A minibinder against the bacterial protein YtkD

The target was YtkD, a putative 8-oxo-dGTP diphosphatase, with the sequence: MEFRTYPFGEVGQYFSADIMAVYKGRWLFCMHRERETWEHPSGYIEVGETPMEAAKRELYEETGAIDFEIEPLCDYYIDGDLNGTHFRGGGQVYLAVVHKLGALPRGSEMRKVGLFDHLPEKLTYPILREYFPIAQEKWRSHTAG

The starting binder, 63 residues long, had the sequence: MNKYMQEIVDSNEKQIKELLAKSDDPEIKELYEKFMKKKEEGKMFKFMIPFALSIGKFKKKLQ

Modelled complex:
């Protein structure tokens, strides 16, 4: 499967919204109830939602974040075949700075959240390594004088 | 569900149904039941790739 990043907005059409979230200076990840690996908050964009609206909704649904600032980070595009199913589509990535983190909402697909100084070693989506440096650079710009 | 997501879901569903037509394997029936449950719940985003991987596994088993 081929993966490439683009400046924010350049892909133009998106099936997913993806969030790199920071809480108390550390990266906020979640763990799916059916998995033992860490993933970033993400989900598909529903009919009638903007990508930003989807990102805000997914961040809450998958981490319990209540009070946050969110901003554009980058786009990505995936193109490739997997066992006869062609995966093709764009995602839009946001950086979120979370100020208040509540409990995971009832019915969440996630069983817990975690805080990390860097990427977790056991990632659900190893492709995250492709855009995590972009998130790190943007976060450093928030903390640099 | 947007058009790209729908195409992926439709492809996975078609291929699982083809496996069901070729085999009485209870694991393939279980795969279909799980697929239909995730589809009905609107939870396919986190499972599209795992379903495609499972399809590949059973295609090899039935060759």
């Amino acid at each position: 499967m081929e993966f490439r990043t683009y400046p924010f907005g350049e892909v133009g059409q998106y099936f997913s919204a993806d969030i790199m979230a920071v809480y108390k200076g550390r990266w906020l990840f979640c763990m799916h109830r059916e998995r033992e690996t860490w993933e970033h908050p993400s989900g598909y964009i529903e009919v009638g939602e903007t990508p930003m609206e989807a990102a805000k909704r997914e961040l809450y649904e998958e981490t319990g974040a209540i009070d946050f600032e969110i901003e554009p980070l980058c786009d990505y595009y995936i193109d490739g075949d997997l066992n006869g199913t062609h995966f093709r589509g764009g995602g839009q990535v946001y950086l979120a700075v979370v100020h208040k983190l509540g409990a995971l909402p009832r019915g969440s697909e996630m069983r817990k959240v975690g805080l990390f100084d860097h990427l977790p070693e056991k990632l659900t989506y190893p492709i995250l390594r492709e855009y995590f440096p972009i998130a790190q650079e943007k976060w450093r710009s928030h903390t640099a004088g | 569900m947007n058009k790209y997501m729908q195409e992926i879901v439709d492809s996975n569903e078609k291929q699982i149904k083809e496996l069901l037509a070729k085999s009485d394997d209870p694991e393939i029936k279980e795969l279909y039941e799980k697929f239909m449950k995730k589809k009905e719940e609107g939870k396919m985003f986190k499972f599209m790739i795992p379903f495609a991987l499972s399809i590949g596994k059973f295609k090899k088993k039935l060759q």

The site combined a stretch of target sheet around Ser16, Ser42, Gly43 and Tyr44, an acidic region containing Glu34, Glu39 and Glu62, and a nonpolar patch at Leu82 and Phe87. The binder met it mainly with its first and third helices. All structures and outcomes described here were computed, and none was tested by experiment. Each candidate was made from the working design, meaning the best so far, and compared with it.

The first candidate combined p.Asn12His and p.Lys46Glu. Binder Asn12, in the first helix, had hydrogen-bonded to target Thr85. Binder Lys46, in the third, had rested against target His32, formed salt bridges with Glu39 and Glu62, and hydrogen-bonded to Ser42 and, through the backbone, Arg35. The verdict on predicted binding was a severe decline, and the binder could no longer be placed with confidence. A carboxylate facing the target's glutamates was probably repelled, although the effects of the two substitutions could not be separated.

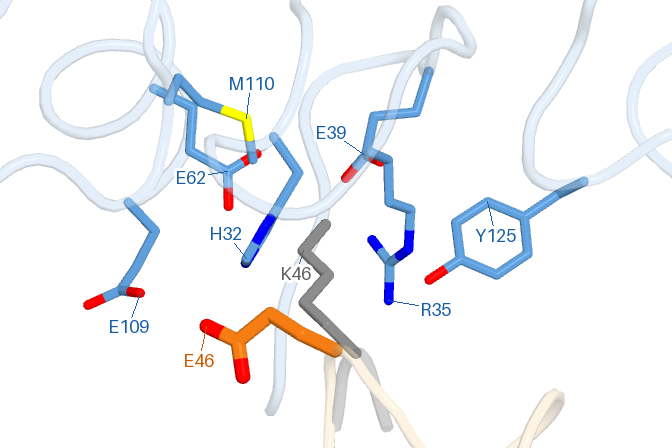
The p.Lys46Glu substitution, with the old side chain in gray, the new one in orange, and target residues including His32, Glu39 and Glu62 in blue. Each close-up shows one of several predicted models, with close polar atoms joined by dashes; the text goes by what most predictions agree on, which may be fewer bonds.

The next candidate carried p.Lys46Tyr alone, putting an aromatic ring where lysine had paired with target Glu39 and Glu62. Relative to the working design, it was predicted to strongly disfavor complex formation. No reliable binding arrangement emerged. Tyrosine can donate a hydrogen bond, but its rigid, neutral side chain was presumably a poor replacement for a flexible cation.

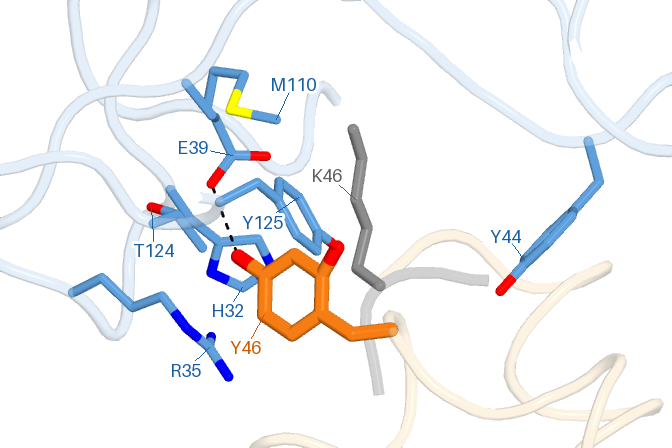
The p.Lys46Tyr substitution near target His32, Arg35, Glu39 and Tyr125.

Another candidate paired p.Asn2Tyr with p.Ala52Ile. Binder Asn2, in the opening loop, had touched target Phe15, while Ala52, in the third helix, had sat against target Leu82 and Phe87 with a backbone hydrogen bond to Asn83. The prediction called binding much weaker and left the binder's position uncertain. Branched isoleucine may have crowded a space suited to a methyl group, but the tyrosine could also have been responsible.

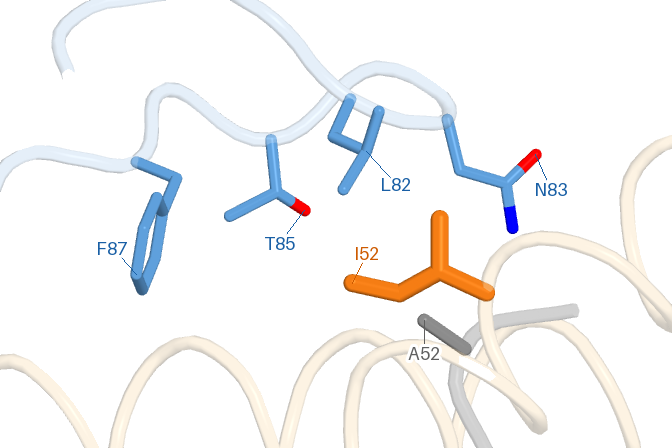
The p.Ala52Ile substitution beside target Leu82, Asn83, Thr85 and Phe87.

The substitution p.Ile55Pro altered a third-helix residue that had only grazed target Asn83. Its computed consequence for complex formation was a large loss, with no dependable placement of the binder. Because proline lacks the amide hydrogen used in helical hydrogen bonding, distortion of the helix was a likelier cause than removal of so slight a contact.

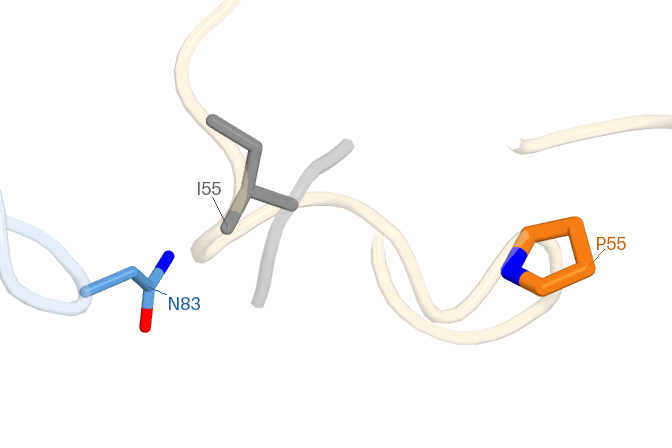
The p.Ile55Pro variant laid onto the earlier design's pose, beside target Asn83.

Binder Phe45, in the third helix, had lain across target Phe15, Ser16, Ser42, Gly43 and Tyr44. With p.Phe45Asn, the modelled complex seemed far more loosely bound, and its geometry was too uncertain for contacts to be assigned. A small polar amide probably could not cover the surface that the ring had occupied.

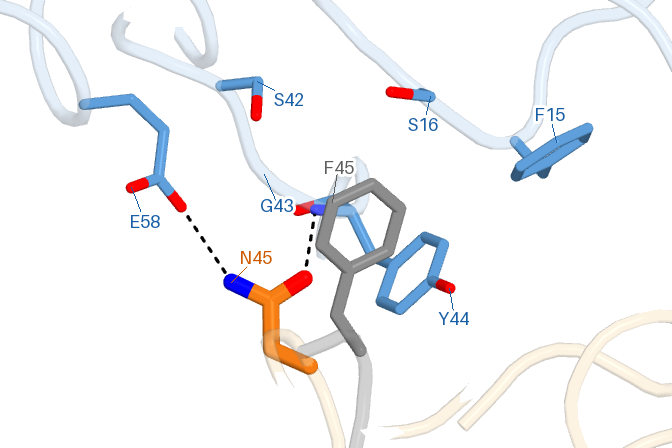
The p.Phe45Asn substitution with target Phe15, Ser16, Ser42, Gly43 and Tyr44.

The p.Phe45Leu candidate offered the same target surface an aliphatic side chain in place of the ring. In prediction it looked like a much worse binder than the working design, and again no trustworthy pose resulted. Nonpolar character alone was apparently insufficient. Together, the two replacements suggested a need for a broad, flat ring, which can lie close to the backbone exposed at a glycine such as target Gly43.

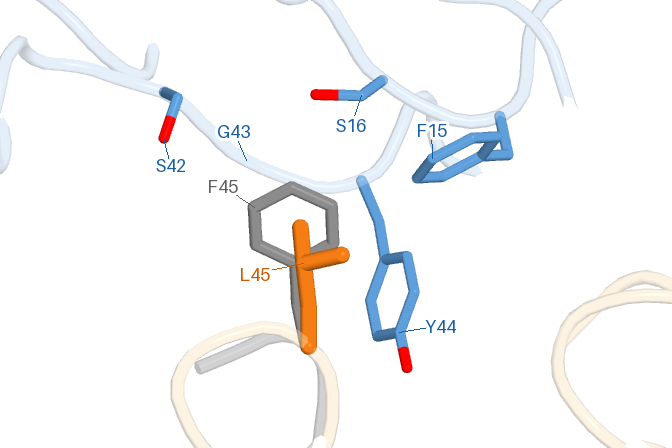
The p.Phe45Leu substitution with target Phe15, Ser16, Ser42, Gly43 and Tyr44.

In p.Lys46Arg, the binder lysine held by target Glu39, Ser42 and Glu62 gave way to another cation. The computed verdict was that binding had worsened sharply, and the new contacts could not be established. Charge was thus not the whole requirement. The pocket probably suited lysine's compact ammonium group better than arginine's wider, planar guanidinium.

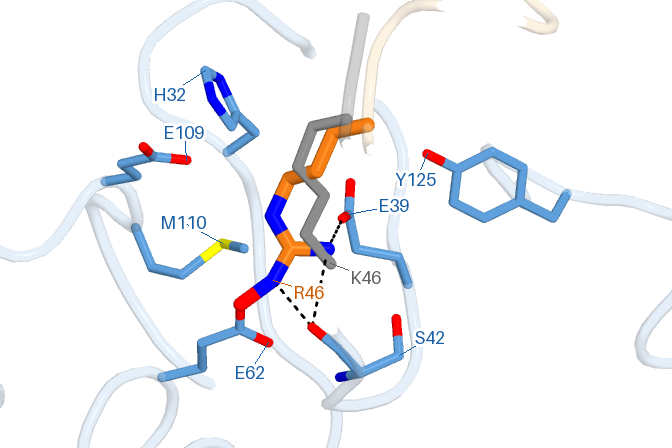
The p.Lys46Arg substitution among target His32, Glu39, Ser42 and Glu62.

The same exchange earlier in the third helix, p.Lys43Arg, replaced a lysine that had leaned on target Glu109. Relative to the working design, it seemed to leave predicted complex formation about the same. The arginine kept that contact and added a salt bridge to Glu109. Meanwhile, binder Asn2 traded contact with target Phe15 for a hydrogen bond to Tyr44, and binder Tyr4 traded its hydrogen bond to target Gln13 for contact with Arg88. These shifts may have balanced out, and the substitution was not kept.

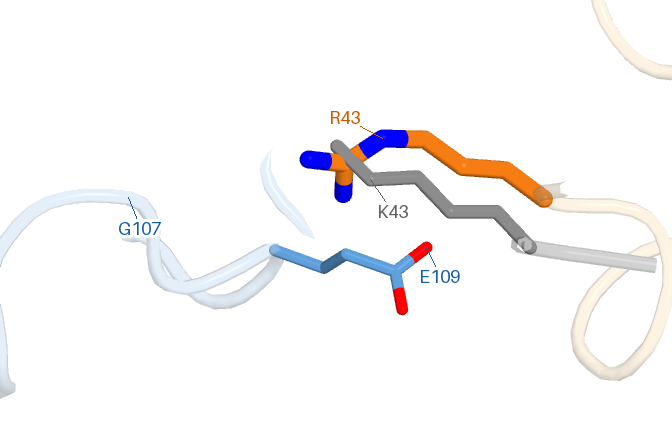
The p.Lys43Arg substitution near target Gly107 and Glu109.

The following candidate joined p.Ala52Leu to p.Lys59Glu, both in the third helix. The alanine had nestled against target Leu82 and Phe87, whereas the lysine had barely reached Asn83 and Gly84. The predicted call was greatly weakened binding, without a credible bound arrangement. Crowding at binder position 52 was again plausible, but the accompanying charge reversal left this unproven.

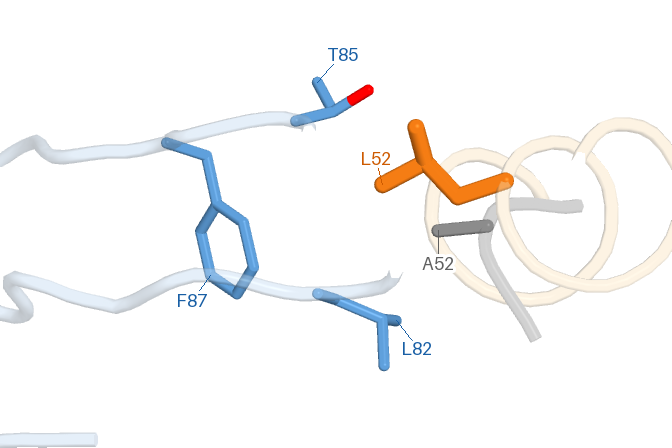
The p.Ala52Leu substitution beside target Leu82, Thr85 and Phe87.

Next came p.Lys34Arg with p.Lys46Met. Binder Lys34, in the second helix, had formed a salt bridge with target Glu34, as Lys46 had with target Glu39 and Glu62. The modelled consequence was a heavy loss in complex formation, and the pose was unresolved. Methionine resembles lysine in shape but lacks its charge and donor group, which made it the likelier cause, though it was not tested alone. The starting binder remained the working design.

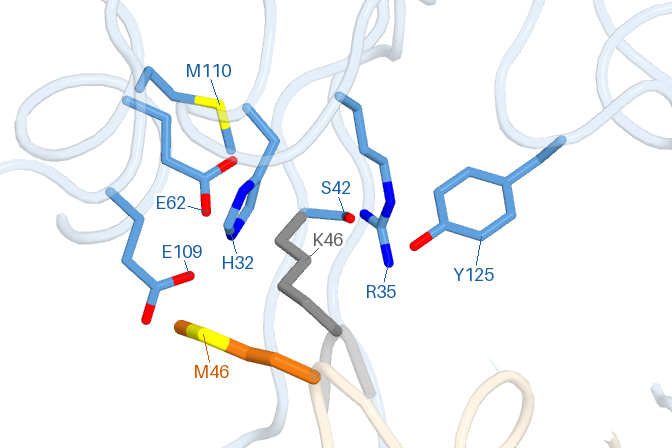
The variant containing p.Lys46Met laid onto the earlier design's pose, near target His32, Arg35, Ser42 and Glu62.

Binder Ile49, in the third helix, had rested on target Phe87. With p.Ile49Trp, the predicted complex seemed more tightly bound. Tryptophan retained Phe87 and also reached target Met1, Leu82 and Tyr125. Binder Ala52 gained contact with target Thr85, while binder Gln15 lost its hydrogen bond to that residue. The large indole probably filled nonpolar space that isoleucine had left open. This candidate became the working design.

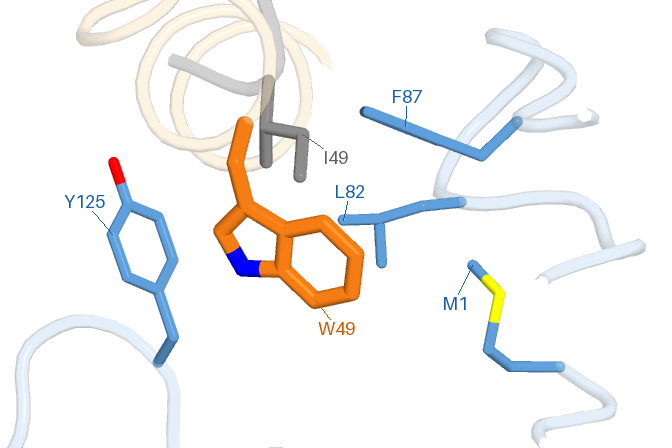
The p.Ile49Trp substitution among target Met1, Leu82, Phe87 and Tyr125.

The p.Trp49Phe candidate put a smaller ring where the indole had touched target Met1, Leu82, Phe87 and Tyr125. It looked, as computed, like a worse binder than the working design. Phenylalanine still met Met1 and Phe87 but no longer Leu82 or Tyr125. The binder's first helix gained contacts with target Gly84 and Thr85, yet these apparently did not make up for the shorter reach. Trp49 stayed.

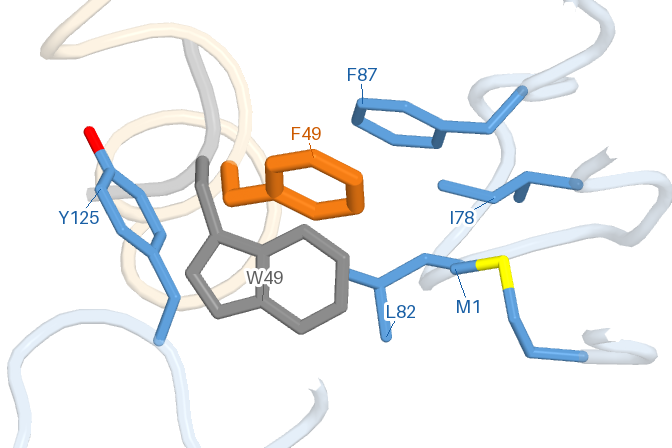
The p.Trp49Phe substitution among target Met1, Ile78, Leu82, Phe87 and Tyr125.

A further candidate combined p.Tyr4Phe and p.Leu53Val. Binder Tyr4, in the first helix, had hydrogen-bonded to target Gln13 and touched Phe15 and Gly89, while binder Leu53, in the third, had lain against target Leu82. The verdict was worse predicted binding, and the pair was set aside. The new phenylalanine only brushed target Arg88, and the valine only brushed Leu82 and Asn83. Loss of the hydroxyl, reduced packing or both may have outweighed new first-helix contacts with target Gly84 and Thr85.

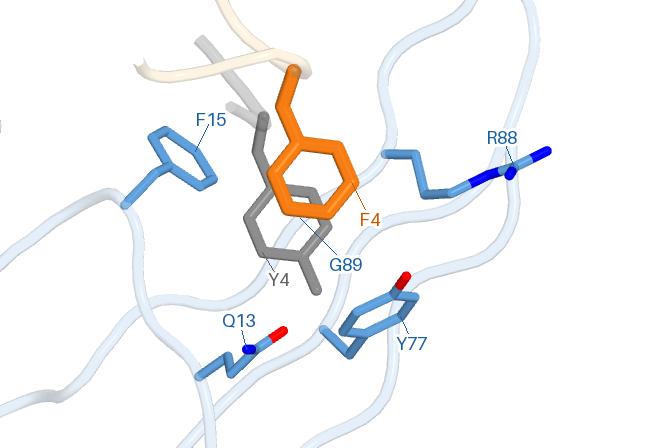
The p.Tyr4Phe substitution near target Gln13, Phe15, Arg88 and Gly89.

The substitution p.Leu53Val, shortening the side chain against target Leu82, then appeared with p.Gln15Glu, at a first-helix position that had touched target Gly84. Relative to the working design, the pair was predicted to favor complex formation, and both were carried forward. Binder Glu15 still touched Gly84, Val53 made only glancing contact, and hydrogen bonds from binder Tyr4 and Ser11 to the target disappeared. The contacts did not explain the gain, and neither substitution could be credited alone. The result did hint that p.Tyr4Phe had been the liability in the preceding candidate.

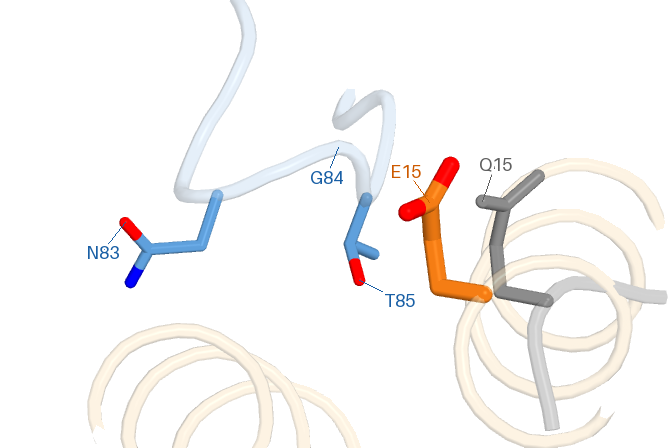
The p.Gln15Glu substitution beside target Asn83, Gly84 and Thr85.

The reversion p.Trp49Ile removed an indole that by then contacted target Met1, Ile78, Leu82, Phe87, Tyr125 and Ile127. The prediction called binding far weaker, and tryptophan was retained. Isoleucine reached only Phe87, and contacts of binder Asn2 and Tyr4 also shifted. All three residues tried at position 49 fitted the inference that this hollow rewarded broad nonpolar coverage.

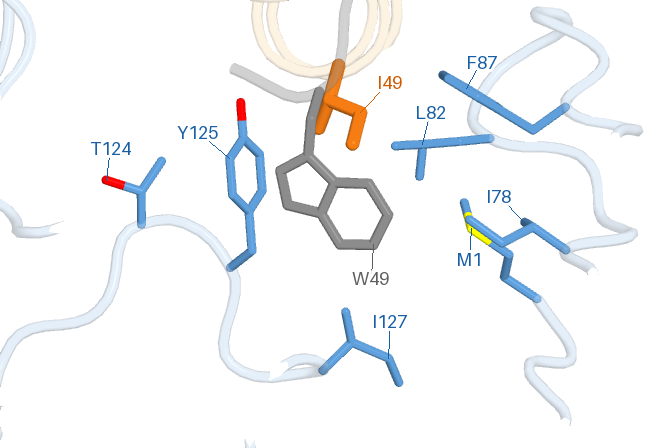
The p.Trp49Ile substitution among target Met1, Ile78, Leu82, Phe87, Tyr125 and Ile127.

The substitution p.Met5Phe replaced a first-helix methionine that had lain against target Tyr44. Its predicted consequence for complex formation was a gain, and it was kept. The phenylalanine touched both Tyr44 and target Phe15, and binder Ile8 also came against Phe15. The rigid ring probably helped knit these side chains into a more continuous cluster.

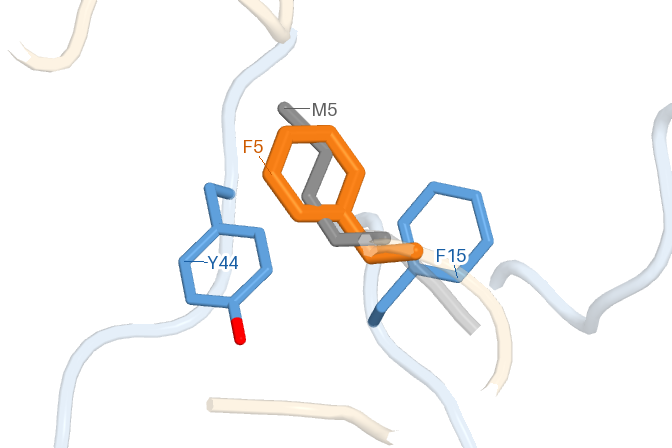
The p.Met5Phe substitution with target Phe15 and Tyr44.

The best design overall carried p.Met5Phe, p.Gln15Glu, p.Ile49Trp and p.Leu53Val. Its interface was confidently modelled, and it was predicted to bind far better than the starting binder. Its sequence was: MNKYFQEIVDSNEKEIKELLAKSDDPEIKELYEKFMKKKEEGKMFKFMWPFAVSIGKFKKKLQ

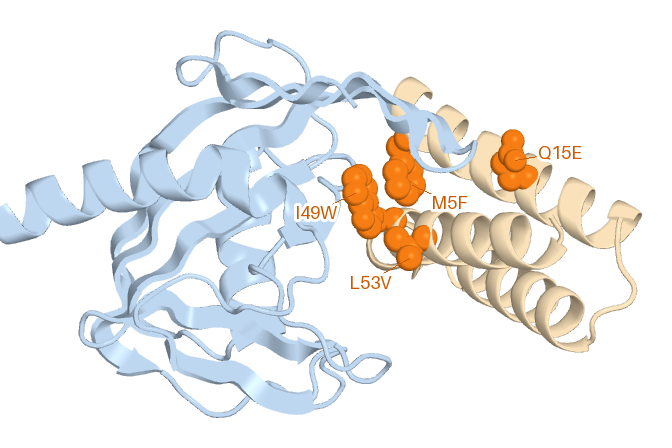
The whole final complex, with the target in pale blue, the binder in pale orange, and side chains that differ from the start as orange spheres.

The predictions favored a binder anchored through its third helix: a flat phenylalanine at position 45 over target Gly43 and its neighbors, a lysine at 46 among target Glu39, Ser42 and Glu62, and a tryptophan at 49 spanning target Leu82, Phe87 and Tyr125. In the first helix they favored phenylalanine at 5, against target Phe15 and Tyr44, and less certainly tyrosine at 4. Binder Glu15 and Val53 were supported only as a pair. Further salt bridges joined binder Glu7 to target Arg88, binder Lys34 and Lys38 to target Glu34, and binder Lys43 to target Glu109, where arginine had served about equally well. The predictions argued against giving up the ring at 45, replacing Lys46 even with arginine, shrinking the residue at 49, or placing proline at 55 in the anchoring helix. On the weaker evidence of paired substitutions, they also favored keeping position 52 as small as alanine.